# Design review: a minibinder against the ferric uptake regulation protein

The target is the ferric uptake regulation protein (Fur) from Bacteria, a repressor that controls iron-uptake genes by binding DNA; the sequence here may be one domain of it. The binder is an 89-residue minibinder.

Target sequence: MAKVKDLFRDYLAKHGLKVTRQREIILEGFMSSPSHLSAEELYLRLRKDHPNIGYATVYRTMKLLADSGIASERHFGDRQTRYEPNTSEDHHYHLICNSCGRIIEFEDAKIETLLQQTAADHQFTLSHQRLELYGLCPSCQGG

Starting binder sequence: MKIIVLLLENGKRSRKEVTQAELLEYMEGFDDEAIEVVDKAFKEAENSDRDIFAIVDLDKDKNSLKVYLYDEDPNTYKSFSAKDYEANR

Predicted complex (target, then binder):
Amino acid sequence: MAKVKDLFRDYLAKHGLKVTRQREIILEGFMSSPSHLSAEELYLRLRKDHPNIGYATVYRTMKLLADSGIASERHFGDRQTRYEPNTSEDHHYHLICNSCGRIIEFEDAKIETLLQQTAADHQFTLSHQRLELYGLCPSCQGG
Amino acid sequence: MKIIVLLLENGKRSRKEVTQAELLEYMEGFDDEAIEVVDKAFKEAENSDRDIFAIVDLDKDKNSLKVYLYDEDPNTYKSFSAKDYEANR
Repeated sequence: MAKVKDLFRDYLAKHGLKVTRQREIILEGFMSSPSHLSAEELYLRLRKDHPNIGYATVYRTMKLLADSGIASERHFGDRQTRYEPNTSEDHHYHLICNSCGRIIEFEDAKIETLLQQTAADHQFTLSHQRLELYGLCPSCQGG
Repeated sequence: MKIIVLLLENGKRSRKEVTQAELLEYMEGFDDEAIEVVDKAFKEAENSDRDIFAIVDLDKDKNSLKVYLYDEDPNTYKSFSAKDYEANR
């Protein structure tokens, strides 16, 4: 938490943006919440203890967290932008059900190798990678 | 709450019904003061006992916006609240 707070403060200062208590509250709430929150879900959680925080402020702060690299934006089957903390080991892949929105995180060494080989074949040096696969989960196949 | 954006972009006007998230996508590039104006207006709408209609006059060419809140009563001719933001000049 303390390292992430410093990263965010440095990002805000570098870009001429204000470090505010509300932005710090939003960061703390994000980092302590379940993964894959939308800005609306985080807003509703934060309003219980911080009724003065507005939706637009939460939305903007989440965009700043994504721009800074502290959060990653995800778009799953529910069409909402969702955010998760970005870590150095964040090579998680996702299976997303188009019907019910279930998300399964997975890792696969063979897929990792193929992605790295493809990047090398195109003379890319990867900084990060994401893979999302959309389909129907077993429960939704039976329906 | 119903939100209508009156958008001015590249000299062209359009009118769109939007969600709060869609409004904020149109506001990409606006500074923190603009975000605060929107938050204050929408908090006022949430605290109202009435169904609220919001019109956002959004000028991306000047980086300005105005938020007007209306009672959904069809006989009301005036907004009950207006807030504005204009980028520094």

The site on the target is largely helical. Its helices present R23, R47, Y55, A56, T57, Y59, R60 and K63, and its loops add L17, K18, N52, I53 and G54. The surface therefore mixes positive charge with two tyrosines and a small patch around A56.

The starting binder meets it with two helices and the loop between them. On helix 1, Q20 lies against Y55, and L24 covers Y55, A56 and Y59. In the loop, the backbone of F30 hydrogen-bonds to R60. On helix 2, D32 forms a salt bridge with R23, I35 sits on A56 and R60, D39 hydrogen-bonds around Y55, A56 and T57, K43 reaches N52, and E46 pairs with Y43 and R47. Structures and binding outcomes alike are computed here; nothing has been measured.

Below, "the template" is the best design so far, and each mutant is compared with it.

1. The first swap is D39→E, on helix 2 of the binder. In the template, D39 packs against the target's G54 and A56, and its side chain hydrogen-bonds to T57 and to the backbone of Y55, A56 and T57. The binder bearing D39→E is predicted to engage the target less tightly than the template does, so the template is unchanged. The mutant has no well-settled predicted placement, so no new contacts can be read. Glutamate keeps the charge but is longer, which probably suits this close-fitting spot less well.

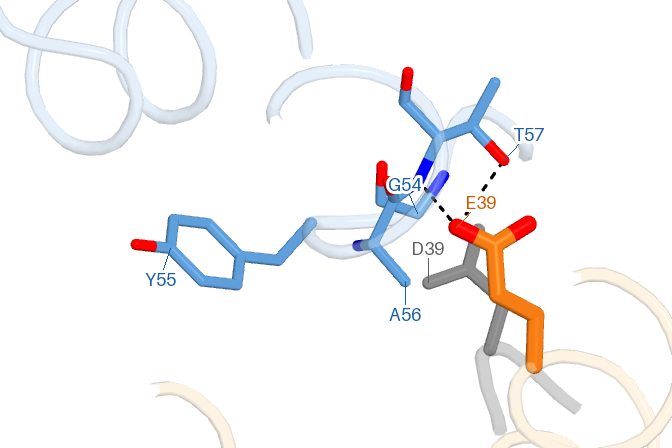
D39→E in close-up, with the old side chain in gray, the new one in orange and target residues G54, Y55, A56 and T57 in blue. Here and below, any dashes link polar atoms that lie close in one sampled model; only those that persist from model to model count as bonds in the text.

2. Next is K43→N, further along helix 2. K43 packs on the target's N52, and its side chain hydrogen-bonds to that residue's backbone. Relative to the template, K43→N is predicted to make the interaction neither stronger nor weaker, and the template stays as it is. N43 still hydrogen-bonds to the backbone of N52, though the packing is gone. Keeping that polar contact may be enough to offset the shorter side chain.

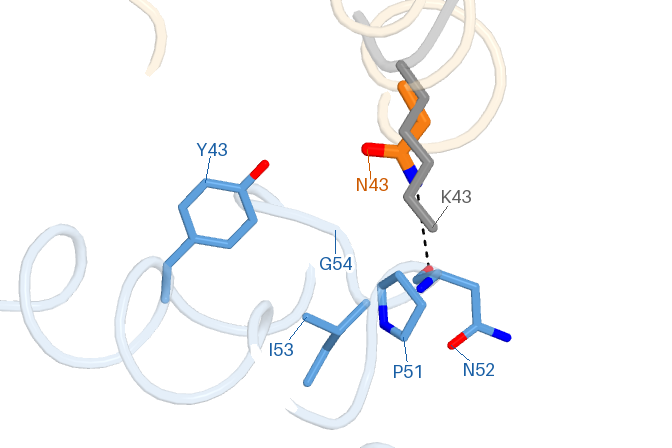
K43→N in close-up, with target residues Y43, P51, N52, I53 and G54.

3. D32→G falls near the start of helix 2, where D32 forms a salt bridge with the target's R23. If the binder is given D32→G, it will likely bind the target worse, and the swap is not carried forward. The predicted placement of this mutant is uncertain, so its contacts are unknown. Glycine has no charge to offer R23, and losing that pairing is a plausible cause.

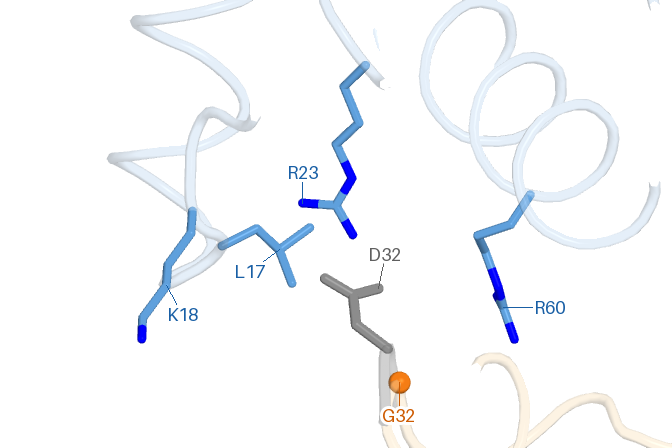
D32→G in close-up, with target residues L17, K18, R23 and R60.

4. F30→Y changes a residue in the loop between the two helices. F30 touches the target through its backbone, which hydrogen-bonds to R60; its ring has no listed contact. Now, when it comes to F30→Y, predicted binding stays where it was, and so does the template. The backbone of Y30 makes the same hydrogen bond to R60. The swap adds only a hydroxyl to a ring that isn't engaged, which probably explains the small effect.

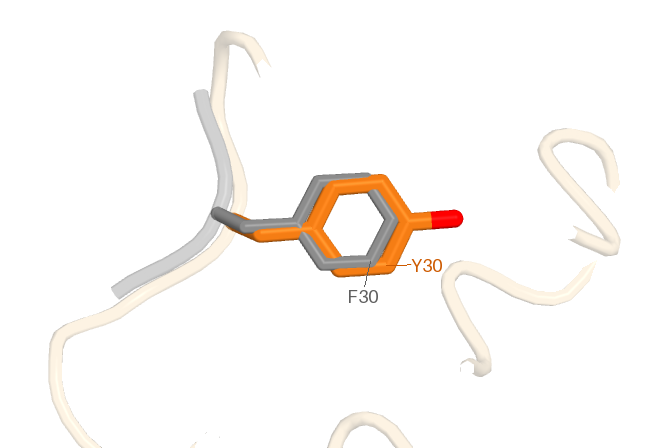
F30→Y in close-up, with no target residue near enough to be drawn.

5. D39→P returns to the helix 2 aspartate that hydrogen-bonds around Y55, A56 and T57 of the target. Versus the template, D39→P is predicted to bind far worse, and the template holds. No trustworthy arrangement of the mutant emerges from which to list contacts. Proline has no carboxylate to replace the lost hydrogen bonds, and it also tends to disrupt a helix, so the large loss is unsurprising.

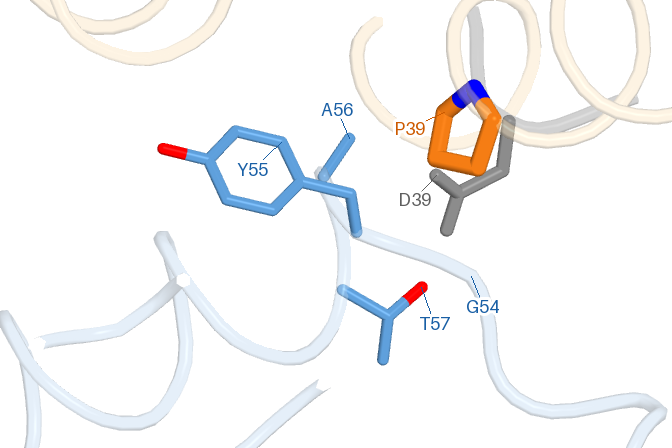
D39→P in close-up, the mutant laid onto the earlier design's pose, with target residues G54, Y55, A56 and T57.

6. I35→Q lies on helix 2, one turn before D39. I35 is a greasy contact, resting on the target's A56 and R60. When I35→Q is introduced into the template, predicted binding is greatly weakened, and the isoleucine stays. The mutant's position on the target is not resolved with confidence. The likely reason is polarity: glutamine puts an amide where the template has a purely apolar side chain against A56.

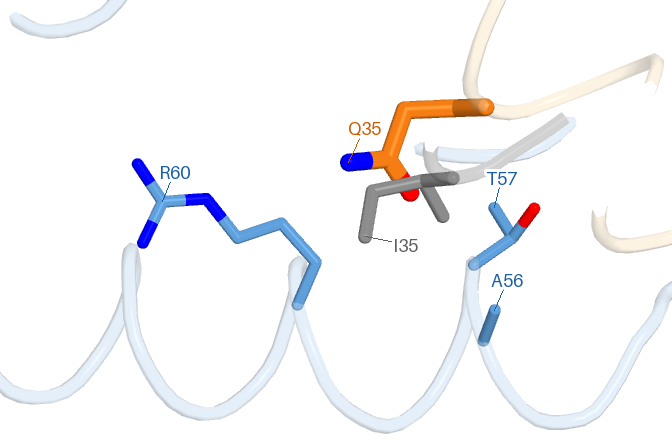
I35→Q in close-up, with target residues A56, T57 and R60.

7. E25→P moves to helix 1. In the template, E25 makes only marginal contact with the target's Y59. The binder bearing E25→P is predicted to engage the target less tightly than the template does, and the swap is dropped. Its placement is too uncertain to give a contact list. So slight a contact seems a poor explanation for the loss; proline's tendency to break helices is a likelier one.

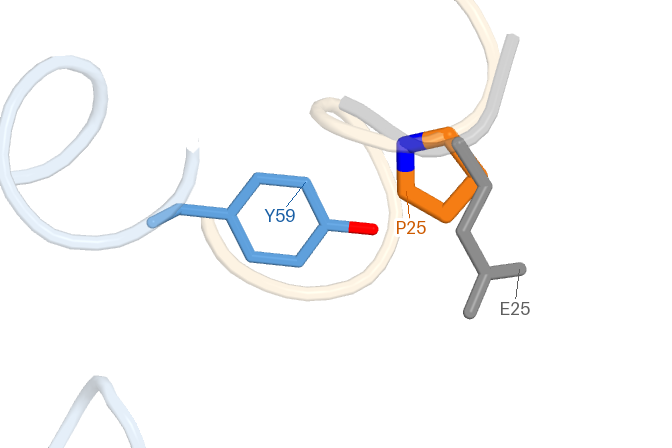
E25→P in close-up, with target residue Y59.

8. Q20→H is also on helix 1, where Q20 packs against the target's Y55. Relative to the template, Q20→H is predicted to make the interaction weaker, and Q20 is retained. The model gives no dependable placement for H20, so whether it still meets Y55 is unknown. Histidine's ring might have been expected to sit well beside a tyrosine, and the contacts don't explain why it fares worse.

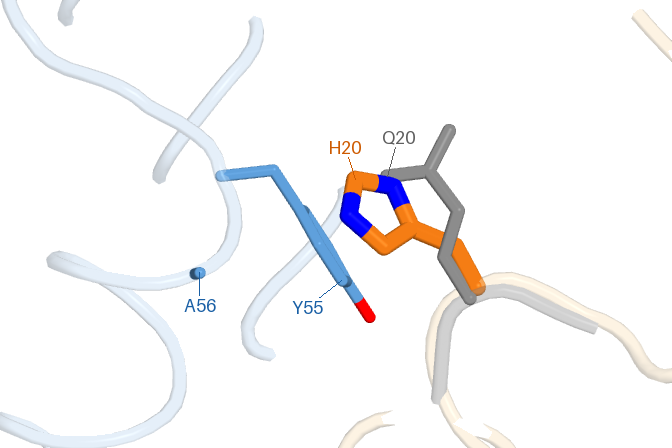
Q20→H in close-up, with target residues Y55 and A56.

9. L24→R replaces the central greasy residue of helix 1. L24 packs on three target residues: Y55, A56 and Y59. If the binder is given L24→R, it will likely bind the target far worse, and the template is kept. No reliable pose is available for the mutant. Arginine brings a positive charge into an apolar contact on a target surface already rich in positive charge, which probably accounts for the size of the loss.

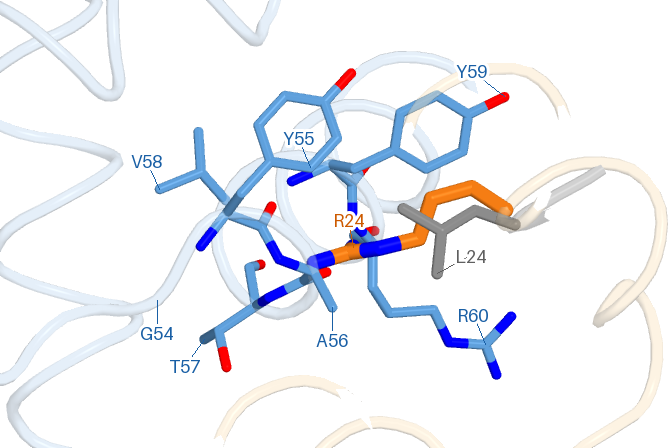
L24→R in close-up, the mutant laid onto the earlier design's pose, with target residues G54, Y55, A56, T57, V58, Y59 and R60.

10. D31→P is in the loop between the helices, just before helix 2. D31 has no lasting contact with the target. Now, when it comes to D31→P, predicted binding gets far better, and P31 becomes part of the template. The new proline only grazes the target's R60, so direct contacts don't explain so large a gain. Proline restricts the backbone, and a steadier loop is one possible reason, though nothing in the contacts confirms it.

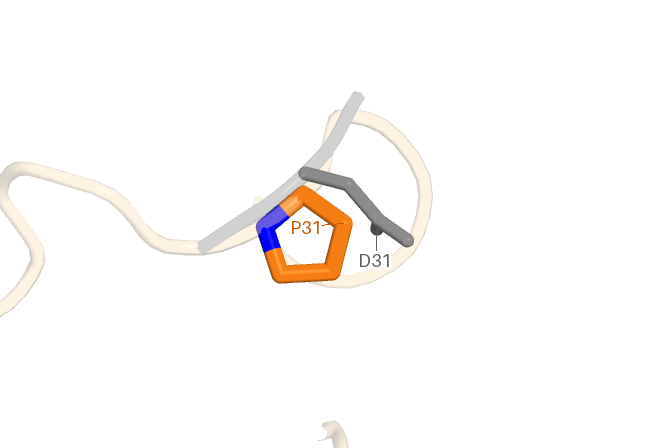
D31→P in close-up, with no target residue near enough to be drawn.

11. E28→L is made in the template that now carries P31. E28 opens the same loop and has no steady contact with the target. Versus the template, E28→L is predicted to bind better, and L28 joins P31 in the template. L28 packs on the target's K63. Nearby, E25 now packs on and hydrogen-bonds to Y59, and forms a salt bridge with K63. Leucine can lie along the greasy part of a lysine side chain, which may leave the lysine's charge free for E25.

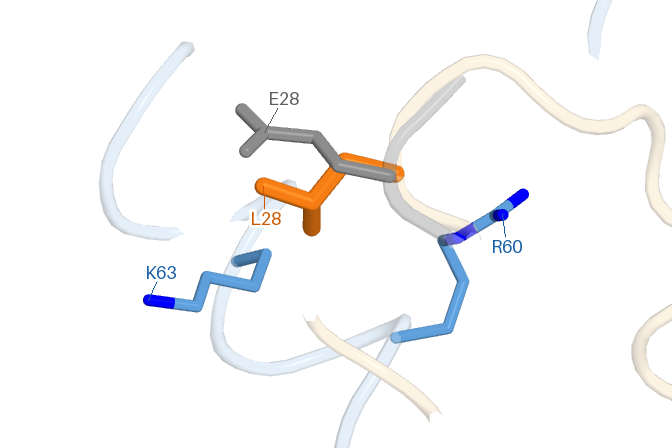
E28→L in close-up, with target residues R60 and K63.

12. L28→F works on that same loop position, where L28 now packs on the target's K63. When L28→F is introduced into the template, predicted binding is greatly weakened, and the leucine stays. F28 holds no steady contact with the target. Both side chains are greasy, so greasiness alone isn't sufficient here; the larger, flat ring probably fits less well beside K63.

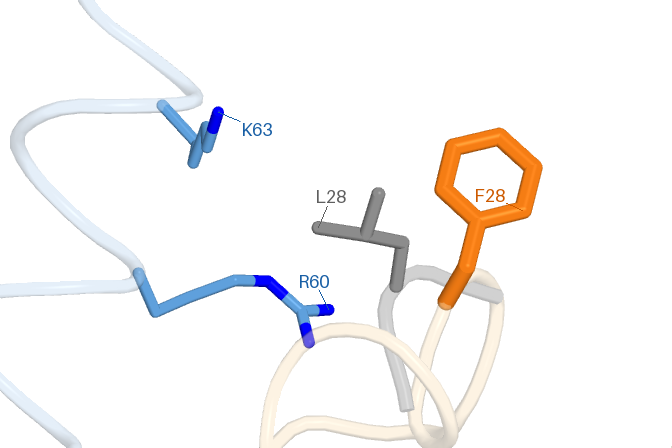
L28→F in close-up, with target residues R60 and K63.

13. K43→M revisits helix 2. In the current template, the K43 side chain hydrogen-bonds to the backbone of the target's N52. The binder bearing K43→M is predicted to engage the target as tightly as the template does, and the template is unaltered. M43 has only marginal contact with N52 and G54. Methionine can't replace the lysine's hydrogen bond, so that bond probably contributes little overall.

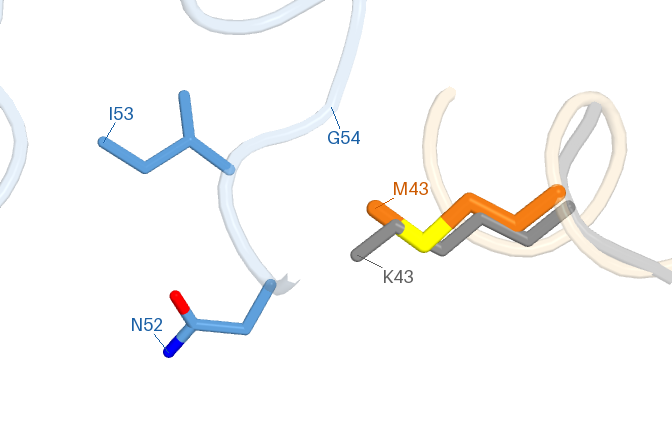
K43→M in close-up, with target residues N52, I53 and G54.

14. S79→I sits in a loop near the end of the binder chain, where S79 has no steady contact with the target. Relative to the template, S79→I is predicted to make the interaction neither stronger nor weaker, and S79 remains. I79 gains no steady contact either. The position appears to lie outside the interface, so added greasiness has nothing on the target to meet.

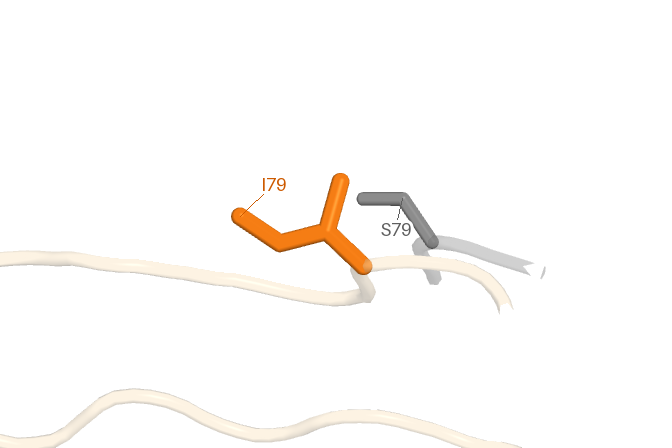
S79→I in close-up, with no target residue near enough to be drawn.

15. D39→L comes back to the helix 2 aspartate, still packed on the target's G54 and A56 and hydrogen-bonded around Y55, A56 and T57. If the binder is given D39→L, it will likely bind the target far worse, and D39 is kept. The predicted pose shifts, leaving L39 against the target's E40 and L44 instead. Leucine can't make the aspartate's hydrogen bonds, which may be why the original arrangement is lost.

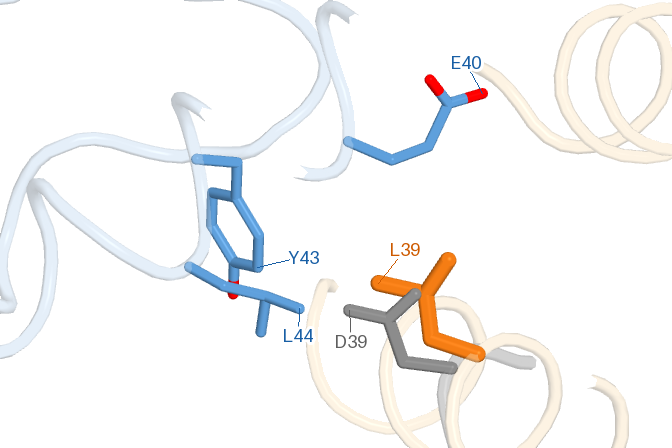
D39→L in close-up, the old binder laid onto the new pose, with target residues E40, Y43 and L44.

16. D57→N is on strand 3 of the binder, where D57 has no steady contact with the target. Now, when it comes to D57→N, predicted binding stays where it was, and the template keeps D57. N57 makes no steady contact either. Removing a negative charge this far from the interface seems to matter little.

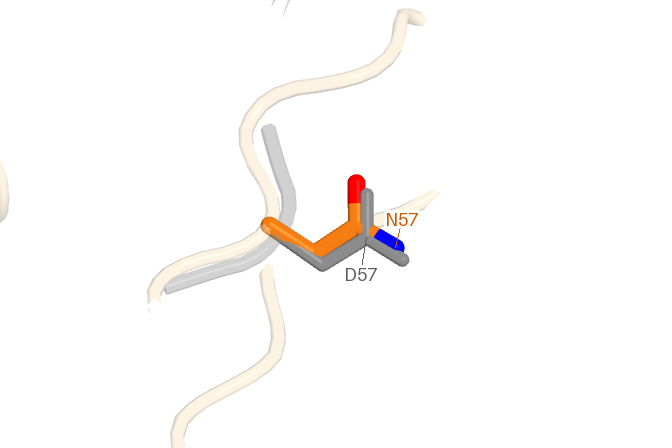
D57→N in close-up, with no target residue near enough to be drawn.

The overall best design is the starting binder with D31→P/E28→L, and it is predicted to bind far better than the start.

Final binder sequence: MKIIVLLLENGKRSRKEVTQAELLEYMLGFPDEAIEVVDKAFKEAENSDRDIFAIVDLDKDKNSLKVYLYDEDPNTYKSFSAKDYEANR

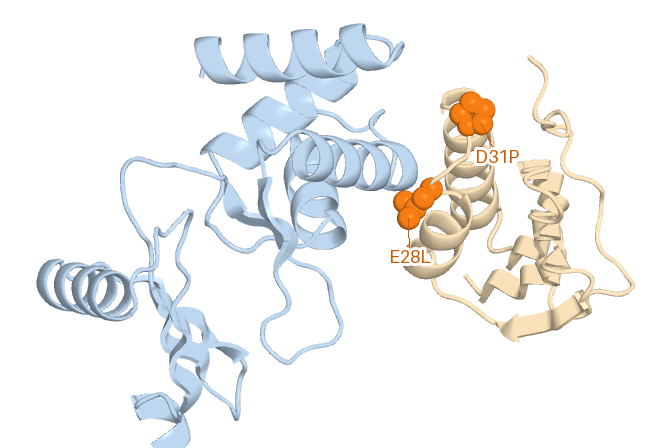
The whole final complex, with the target in pale blue, the binder in pale orange and the side chains that differ from the start as orange spheres.

What does this target want from a binder? The predictions favor a greasy core flanked by negative charge. L24 and I35 of the binder supply the core, against the target's Y55, A56, Y59 and R60, and a polar or charged replacement at either is predicted to cost a great deal. F42 and A21 also pack here, on Y55/A56 and Y59 respectively, but neither has been varied.

D39 is the most thoroughly examined position. Glutamate, proline and leucine all do worse there, which favors a side chain that is both acidic and short, able to hydrogen-bond around Y55, A56 and T57. D32 also favors an acid: in the final design it pairs with R23 and R60, though glycine is the only alternative tried. E25 reaches Y59 and K63 once L28 is in place; the one swap there, to proline, predates those contacts and says more about keeping helix 1 intact.

In the loop, position 28 favors leucine over both glutamate and phenylalanine, so size matters as well as greasiness. Proline at 31 is strongly favored over aspartate, for reasons the contacts leave open. Q20 is best left alone on present evidence, since histidine is predicted to be worse.

Other positions are forgiving. K43 tolerates asparagine and methionine, and F30 tolerates tyrosine, since its contact comes from the backbone. S79 and D57 lie away from the target, and the single swap at each changes little. The things to avoid are proline within the binding helices, positive or polar side chains in the greasy core, and any replacement of D39 that gives up its short acid.